The target was a DUF4936 family protein from a bacterium, and the binder was a nanobody; residues are numbered sequentially along each chain as shown.

Target sequence: MNIYHVWCNLKESRRDLEFAENVRALMEFLVKSGDMSAWRLTRRKLGFGPNELGEFHITMEFPSLVELEKTFGDMARRSGELEELHRKVFVMVTDFRSGLSRDFPDKERSG

Starting nanobody sequence: QVQLVESGGGLVQPGRSLRLSCAASGYTVRFHLMAWYRQAPGKQRELVASITGFGFTDYADSVKGRFTISRDNGKNTVYLQMNSLKPEDTAVYYCNVDSRPYWGQGTQVTVSS

Predicted structure:
């Protein structure tokens, strides 16, 4: 599985529940497309974590880079319902960081 | 390791335009957050513009409406189109990937009457 990571803070911390609903709406739309397999939204616990990463963490799971590329391309075209769902999330965030990881060990190396 | 090379800076009169380029090599930055920062003499480095791998852009208030960040994934390159330049835009401009604390030499932009 390929996992795309987002870490961010909110521009306005008091809107945290609105942010969570906007994230859910966007992610459920992407799951319906069939390209994204799963997602999760978490928040920093006990103030514990690296200072350079924001307190909210989103994970998005894709079976391959083909699905990831298609999803990113769809969002970049900025059309239809997806554009509005995406905008509602991203206008709320700051300190955006991202990363890409995969399941380990790799399947072909698992005994 | 990705290597970033900034270019396109120069000396221009106020009101003119410049287009900066940031060429990446080593591996593709297709999914990465790309950004332009600037540092004027005696000031801290500041974020100017950023663009995600899915095309979402953000701008410092001081440049909104005048600057446009874009990316060409086929050329592995990020651009900053700077219109209506002002003397306060004078700075060294740096390209950056994923907010990492790695900086090249940058490209100098000087706006003077």
């Amino acid at each position: 599985m390929n996992i795309y990571h987002v870490w961010c803070n909110l521009k306005e911390s008091r809107r945290d529940l609105e942010f969570a609903e906007n994230v859910r709406a966007l992610m459920e739309f992407l799951v319906k497309s069939g390209d994204m397999s799963a997602w999760r939204l978490t928040r920093r616990k006990l103030g514990f974590g690296p200072n350079e990463l924001g307190e909210f963490h989103i994970t998005m799971e894709f079976p391959s880079l083909v699905e990831l590329e298609k999803t990113f391309g769809d969002m970049a075209r900025r059309s239809g319902e997806l554009e509005e769902l995406h905008r509602k999330v991203f206008v709320m965030v700051t300190d955006f960081r991202s990363g890409l990881s995969r399941d380990f060990p790799d399947k072909e190396r698992s005994g | 390791q990705v290597q970033l090379v900034e270019s396109g800076g120069g000396l221009v009169q106020p009101g003119r335009s410049l287009r900066l380029s940031c060429a990446a090599s080593g591996y593709t930055v297709r999914f990465h957050l790309m950004a332009w920062y600037r540092q004027a003499p005696g000031k801290q480095r500041e974020l100017v513009a950023s663009i995600t791998g899915f095309g979402f852009t953000d701008y410092a208030d001081s440049v909104k409406g005048r600057f446009t960040i874009s990316r060409d994934n086929g050329k592995n390159t990020v651009y900053l189109q700077m219109n209506s330049l002002k003397p306060e835009d004078t700075a060294v401009y740096y390209c950056n990937v994923d907010s990492r604390p790695y900086w090249g030499q940058g490209t100098q932009v000087t706006v003077s009457s």

The structures and the effects on binding described here were all computed by a structure prediction model, and none was measured.

The first step combined three mutations in the nanobody: aspartate in place of Leu33 in CDR1, and tryptophan in place of Phe56 and phenylalanine in place of Thr57, both in CDR2. With these in place, the binder was predicted to outbind the starting design plainly, and all three were carried forward. Leu33 had rested on the target's Phe96; Asp33 instead hydrogen-bonded to Ser98, through both its backbone and its side chain. Phe56 had touched the target's His86 and Phe90, whereas Trp56 reached Val6, Cys8, His86, Val89, Phe90, Val93 and Phe96 and hydrogen-bonded to His86. Phe57 gained contact with Phe90, which Thr57 had not touched. The binder also shifted on the target, and its Ser99 lost contact with Arg97. The larger aromatic surface probably helped, but the mutations were not separated, so none can be credited alone.

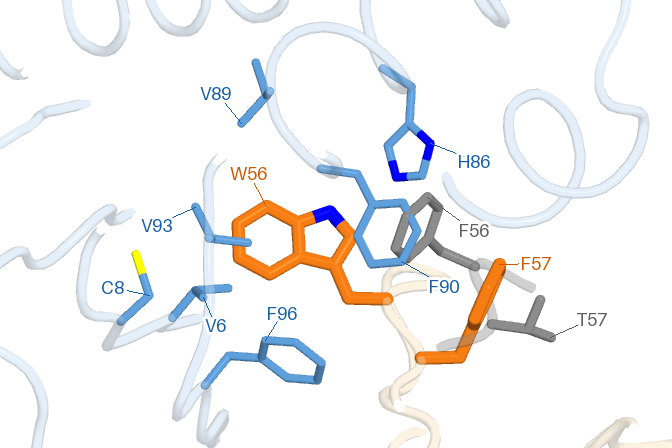
Close-up of tryptophan in place of Phe56 and phenylalanine in place of Thr57, with the old side chains gray, the new ones orange and the target's Val6, Cys8, His86, Val89, Phe90, Val93 and Phe96 blue. Only one of the repeated predictions is pictured each time, with dashes for its possible hydrogen bonds; the description keeps to bonds found in a majority of the models.

In the second step the binder was altered by leucine in place of Trp56 in CDR2 and methionine in place of Ser99 in CDR3. Its grip on the target was predicted to be greatly loosened, and the running best stood. Trp56 had filled a largely hydrophobic pocket and hydrogen-bonded to the target's His86, while Ser99 had made only slight contact with Arg97. The model could not place the variant with confidence. Leucine is smaller than tryptophan and cannot form a side-chain hydrogen bond, which may explain the loss, although the two mutations were made together.

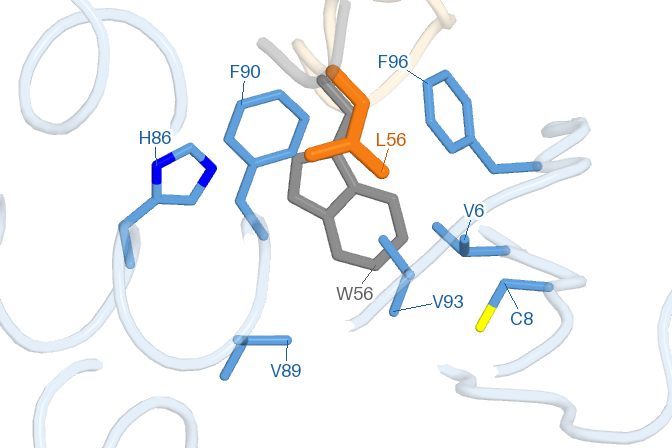
Close-up of leucine in place of Trp56, laid onto the earlier design's pose, with the target's Val6, Cys8, His86, Val89, Phe90, Val93 and Phe96.

The third step placed lysine in place of Phe31 in CDR1. The mutation was predicted to be a severe downgrade to binding, and it was not kept. Phe31 had lain against Leu68, Glu69 and Phe72 on a helix of the target. With Lys31 no reliable pose was returned, so its contacts cannot be described. A charged side chain probably could not replace the hydrophobic contact with Leu68 and Phe72, even with the acidic Glu69 nearby.

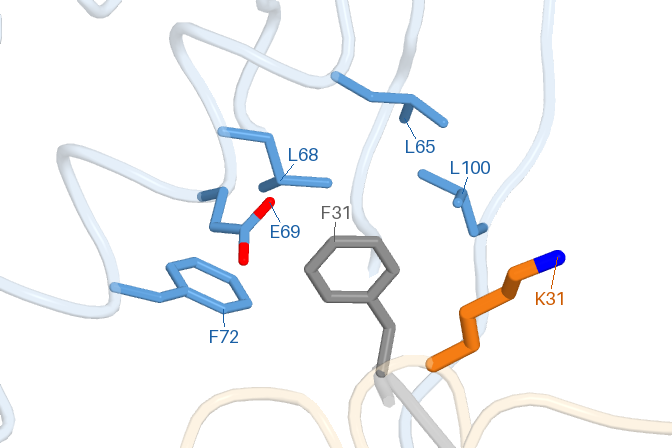
Close-up of lysine in place of Phe31, laid onto the earlier design's pose, with the target's Leu65, Leu68, Glu69, Phe72 and Leu100.

The fourth step returned to position 56 in CDR2, with glycine in place of Trp56. With this mutation the binder appeared, by prediction, to underperform the running best by a wide margin, and Trp56 was retained. Tryptophan's contacts with the target's Val6, Val89, Phe90, Val93 and Phe96, and its hydrogen bond to His86, all depended on a side chain that glycine lacks. The model lost confidence in the binding pose, as might be expected if this residue was a main anchor.

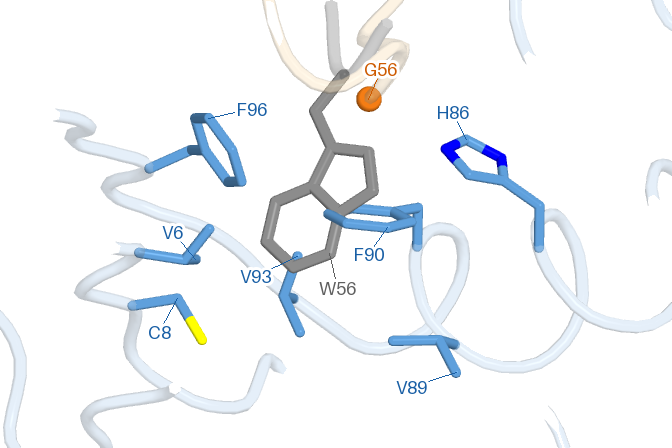
Close-up of glycine in place of Trp56, with the target's Val6, Cys8, His86, Val89, Phe90, Val93 and Phe96.

In the fifth step the binder was altered by glycine in place of Phe57, the neighboring CDR2 residue. Its predicted grip on the target was much loosened, and the mutation was dropped. Phe57 had contacted a single target residue, Phe90, and the variant had no dependable pose. Loss of that aromatic contact is a plausible cause, but one contact seems a small reason for so large an effect, and the contacts do not fully explain it.

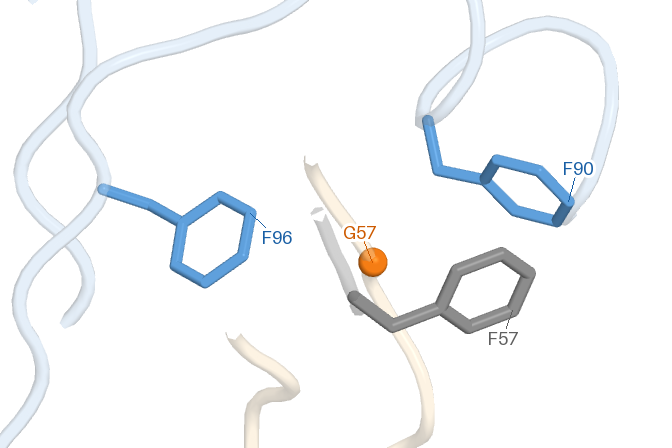
Close-up of glycine in place of Phe57, with the target's Phe90 and Phe96.

The sixth step put phenylalanine in place of Gly53 in CDR2. This mutation was predicted to be a large downgrade to binding, and Gly53 stayed. The glycine had come only lightly against the target's Tyr4 and Phe72. Both are aromatic, so phenylalanine was not an obvious chemical mismatch, yet the model found no pose it could trust. The likeliest reason is size: there may have been too little room for a large ring.

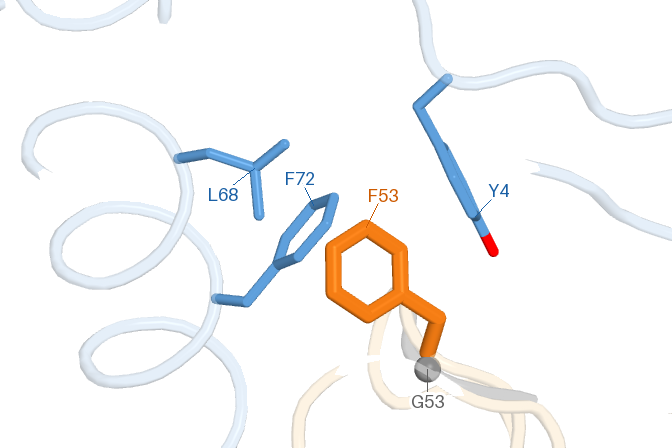
Close-up of phenylalanine in place of Gly53, with the target's Tyr4, Leu68 and Phe72.

The seventh step made three mutations together: leucine in place of Asp33, glycine in place of Trp56 and threonine in place of Phe57. With them in place, the binder was predicted to fall far short of the running best, which was left unchanged. The variant stood to lose Asp33's hydrogen bonds to the target's Ser98, the broad contact of Trp56 and the contact between Phe57 and Phe90, and its placement was not confident. Glycine at position 56 had been just as damaging alone, so this result says little about the other two mutations.

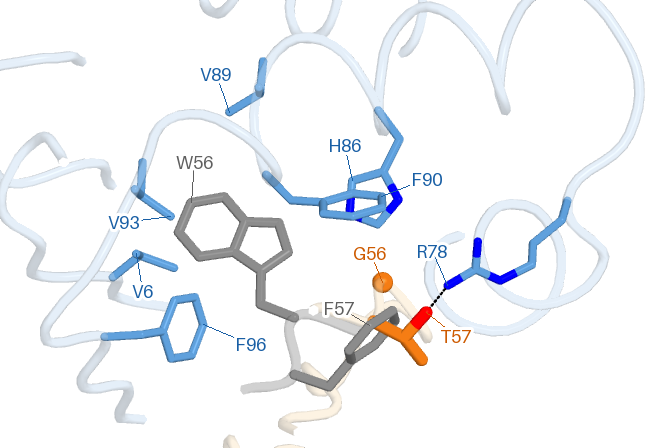
Close-up of glycine in place of Trp56 and threonine in place of Phe57, with the target's Val6, Arg78, His86, Val89, Phe90, Val93 and Phe96.

In the eighth step the binder was altered by methionine in place of Trp56. Its grip on the target was predicted to be far looser, and the mutation was not carried forward. Methionine is hydrophobic and fairly long, but it offers neither an aromatic ring nor tryptophan's hydrogen bond to the target's His86. No confident pose emerged. Hydrophobic character alone therefore appeared insufficient at this position.

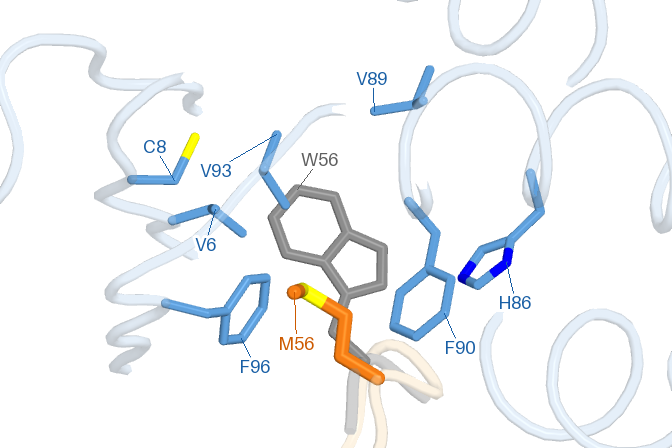
Close-up of methionine in place of Trp56, with the target's Val6, Cys8, His86, Val89, Phe90, Val93 and Phe96.

The ninth step paired serine in place of Phe54 with leucine in place of Phe57, both in CDR2. Together they were predicted to be a steep downgrade to binding, and neither was kept. Phe54 had contacted the target's Tyr4, Leu26, Met60, Phe72, Met75 and His86, while Phe57 had touched Phe90. The model gave no trustworthy placement for the variant. Serine is small and polar, a poor substitute in so hydrophobic a setting, but the share owed to each mutation was not resolved.

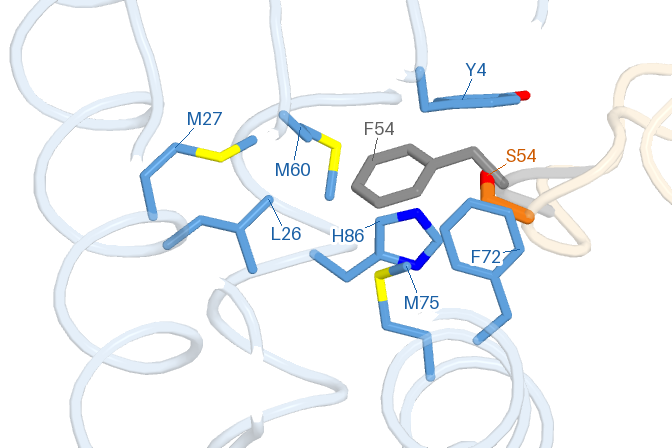
Close-up of serine in place of Phe54, with the target's Tyr4, Leu26, Met27, Met60, Phe72, Met75 and His86.

The tenth step placed lysine in place of Ser99 in CDR3. With this mutation, the binder was predicted to match the running best approximately, and Ser99 was retained. Lys99 made firmer contact with the target's Arg97 than serine had. Elsewhere, Phe54 lost its backbone hydrogen bond to Tyr4 and its contact with His86. Any gain from the longer side chain may have been offset by those losses and by the like charges of lysine and arginine.

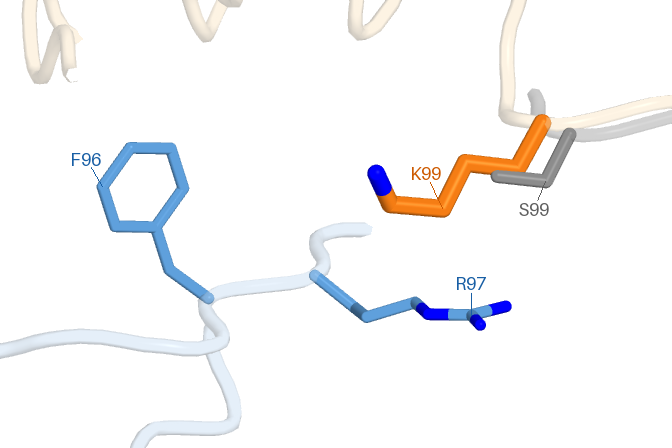
Close-up of lysine in place of Ser99, with the target's Phe96 and Arg97.

In the eleventh step the binder was altered by glutamine in place of Arg30 in CDR1. Its predicted grip on the target was kept about as it was, and Arg30 remained in the running best. Arginine had formed a salt bridge with the target's Glu69. Gln30 instead hydrogen-bonded to the backbone of Glu69 and touched both Glu69 and Phe72. The new polar and nonpolar contacts seemingly made up for the lost charge pairing.

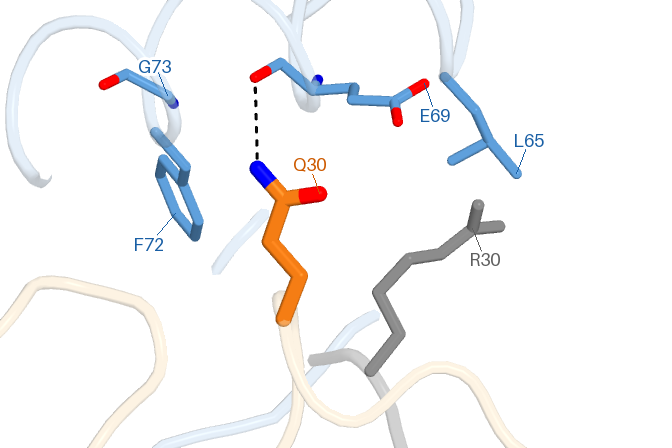
Close-up of glutamine in place of Arg30, with the target's Leu65, Glu69, Phe72 and Gly73.

The twelfth step put tryptophan in place of Ser99 in CDR3. This mutation was predicted to be a plain upgrade to binding, and it was carried forward. Ser99 had only grazed the target's Arg97, whereas Trp99 lay against both Arg97 and Phe96. Phe54 lost its backbone hydrogen bond to Tyr4 and its contact with Leu26, and the binder's Lys64 came near the like-charged Lys11 of the target. The large aromatic surface of tryptophan probably outweighed these costs.

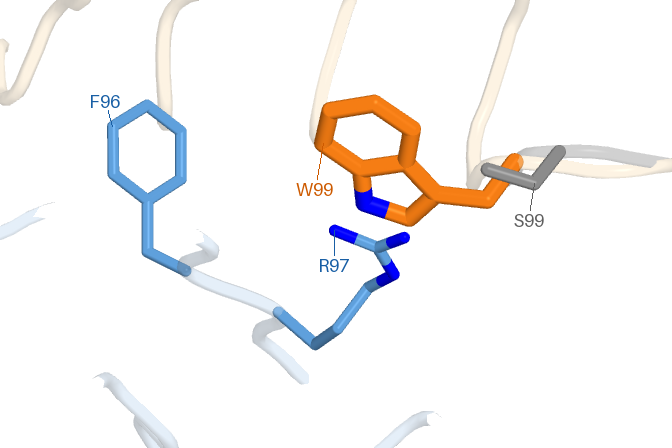
Close-up of tryptophan in place of Ser99, with the target's Phe96 and Arg97.

The thirteenth step placed proline in place of Gly53 in CDR2. With this mutation, the binder was predicted to outbind the running best plainly, and Pro53 was carried forward. Glycine had made slight contact with the target's Tyr4 and Phe72; proline contacted both more fully. Phe54 regained its backbone hydrogen bond to Tyr4 and its contact with Leu26, while Phe31 lost contact with Phe72. A compact nonpolar side chain seemed to suit this spot, where phenylalanine had not.

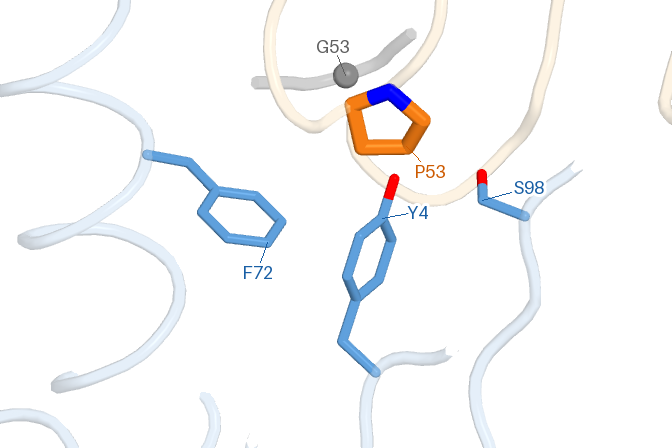
Close-up of proline in place of Gly53, with the target's Tyr4, Phe72 and Ser98.

In the fourteenth step the binder was altered by tyrosine in place of Arg30. Its grip on the target was predicted to stay about the same, and Arg30 was kept. The salt bridge with the target's Glu69 gave way to hydrogen bonds from the tyrosine side chain to the backbone of Glu69 and Gly73, with contact against Glu69 maintained. As with glutamine, hydrogen bonding appeared to compensate for the missing charge.

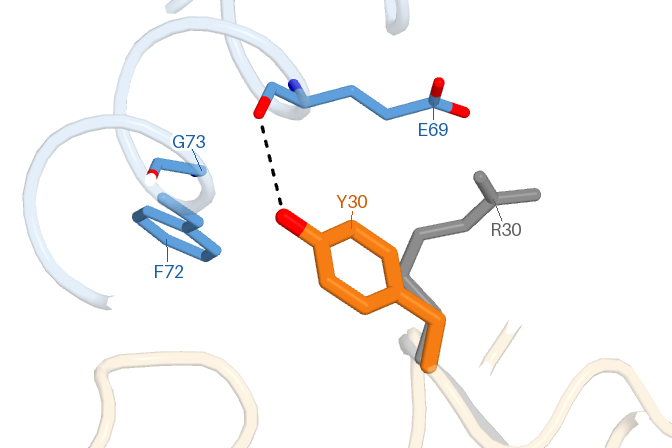
Close-up of tyrosine in place of Arg30, with the target's Glu69, Phe72 and Gly73.

The fifteenth step combined aspartate in place of Arg30, isoleucine in place of Pro53 and phenylalanine in place of Gly55. Together these were predicted to be a drastic downgrade to binding, and all were dropped. Arg30 had paired with the target's Glu69, Pro53 had touched Tyr4 and Phe72, and the backbone of Gly55 had hydrogen-bonded to Arg78. The variant's pose was not reliable. Aspartate would bring a negative charge toward Glu69, a likely penalty, but the three effects could not be separated.

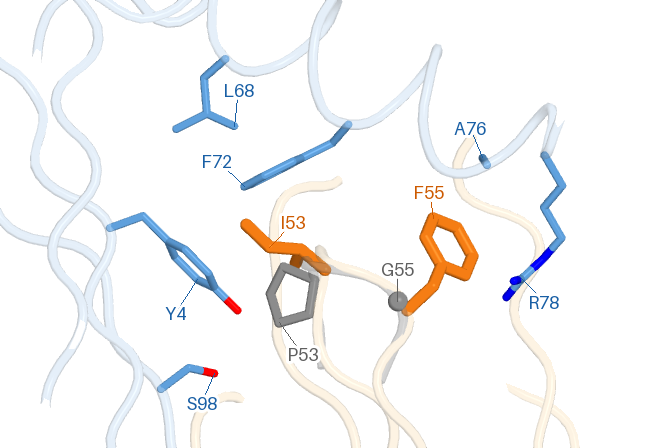
Close-up of isoleucine in place of Pro53 and phenylalanine in place of Gly55, with the target's Tyr4, Leu68, Phe72, Ala76, Arg78 and Ser98.

The sixteenth step paired leucine in place of Thr52 with isoleucine in place of Phe54, both in CDR2. With the pair in place, the binder was predicted to be plainly better than the running best, and both were carried forward. Leu52 kept Thr52's contact with the target's Phe96 and added Ser98. Ile54 kept contact with Tyr4, Phe72 and Met75 but gave up Leu26, Met60, His86 and the backbone hydrogen bond to Tyr4. Leucine's added nonpolar surface may have helped, but the contacts do not clearly account for the gain, and the pair was not separated.

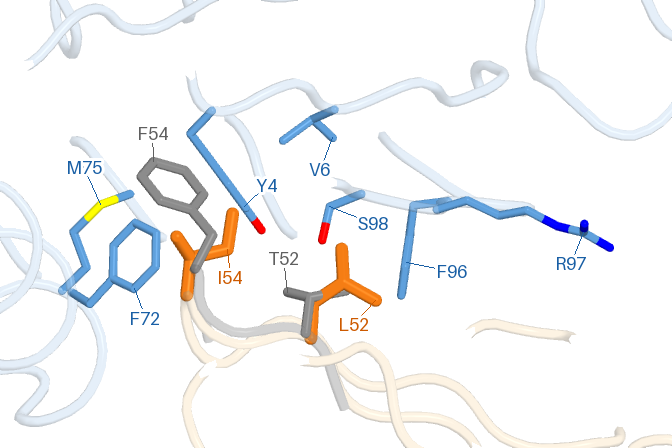
Close-up of isoleucine in place of Phe54 and leucine in place of Thr52, with the target's Tyr4, Val6, Phe72, Met75, Phe96, Arg97 and Ser98.

In the seventeenth step the binder was again altered by tyrosine in place of Arg30, now alongside Leu52 and Ile54. Its predicted grip on the target was once more kept about as it was, and Arg30 stayed. Tyr30 hydrogen-bonded to the backbone of the target's Glu69 and Gly73 and touched Glu69 and Phe72, in exchange for arginine's salt bridge. The two side chains again seemed to be interchangeable solutions.

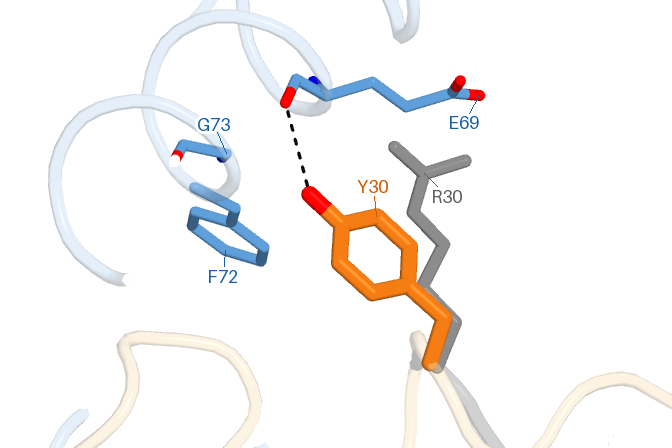
Close-up of tyrosine in place of Arg30, with the target's Glu69, Phe72 and Gly73.

The eighteenth step paired phenylalanine in place of Asp33 in CDR1 with serine in place of Asp58 in CDR2. Together they were predicted to be a very large downgrade to binding, and the running best was unchanged. Asp33 had hydrogen-bonded to the target's Ser98 and touched Arg97, and Asp58 had hydrogen-bonded to Thr94 and rested on Phe96. The model had no confidence in the variant's placement. Phenylalanine cannot form aspartate's side-chain hydrogen bonds, a probable part of the loss, but the contribution of Asp58 remained unresolved.

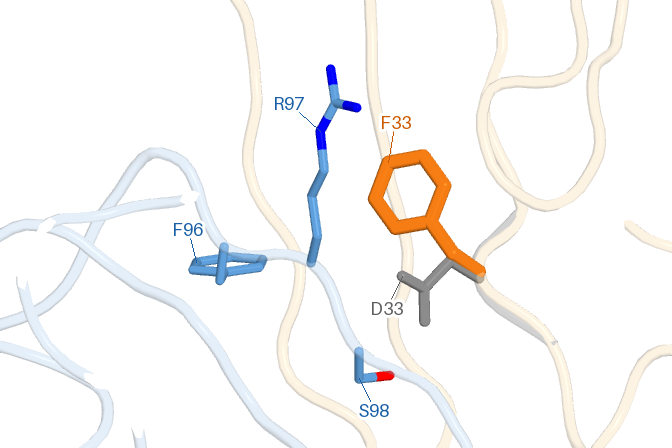
Close-up of phenylalanine in place of Asp33, laid onto the earlier design's pose, with the target's Phe96, Arg97 and Ser98.

The best design overall was therefore the one reached at the sixteenth step, predicted to bind far better than the starting nanobody.

Final nanobody sequence: QVQLVESGGGLVQPGRSLRLSCAASGYTVRFHDMAWYRQAPGKQRELVASILPIGWFDYADSVKGRFTISRDNGKNTVYLQMNSLKPEDTAVYYCNVDWRPYWGQGTQVTVSS

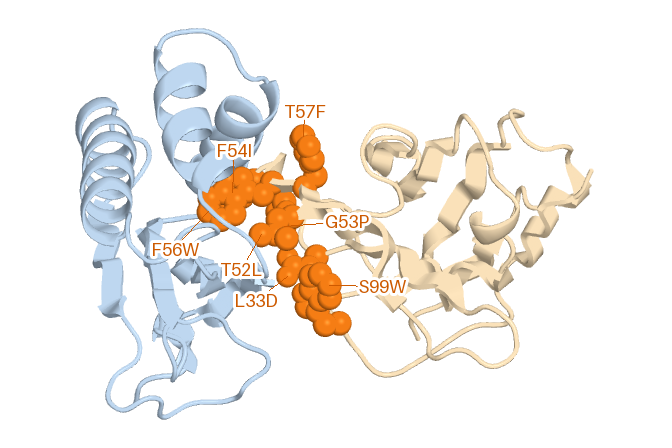
The whole final complex, with the target pale blue, the binder pale orange and the side chains that differ from the start shown as orange spheres.

Taken together, the predictions favored a binder that set broad aromatic and other nonpolar side chains against this target, with polar groups at a few defined points. Position 56 was the clearest anchor. Tryptophan suited the pocket around the target's Val6, His86, Val89, Phe90 and Val93; glycine and methionine each failed there alone, and leucine failed alongside another mutation. Phenylalanine was favored at position 57, against Phe90, and at position 31, against Leu68 and Glu69; glycine at the former and lysine at the latter should be avoided. At position 99, tryptophan against Phe96 and Arg97 was favored over serine or lysine.

Position 53 favored compact proline over glycine, and bulky phenylalanine there should be avoided. Position 30 was tolerant: arginine, glutamine and tyrosine performed about equally beside Glu69, while aspartate was tested only in a failed combination. Leucine at position 52 and isoleucine at position 54 were favored as a pair. Aspartate at position 33, facing Ser98, and at position 58, facing Thr94, appeared worth keeping, as did Gly55, whose backbone met Arg78, but the evidence for these three came only from combined mutations.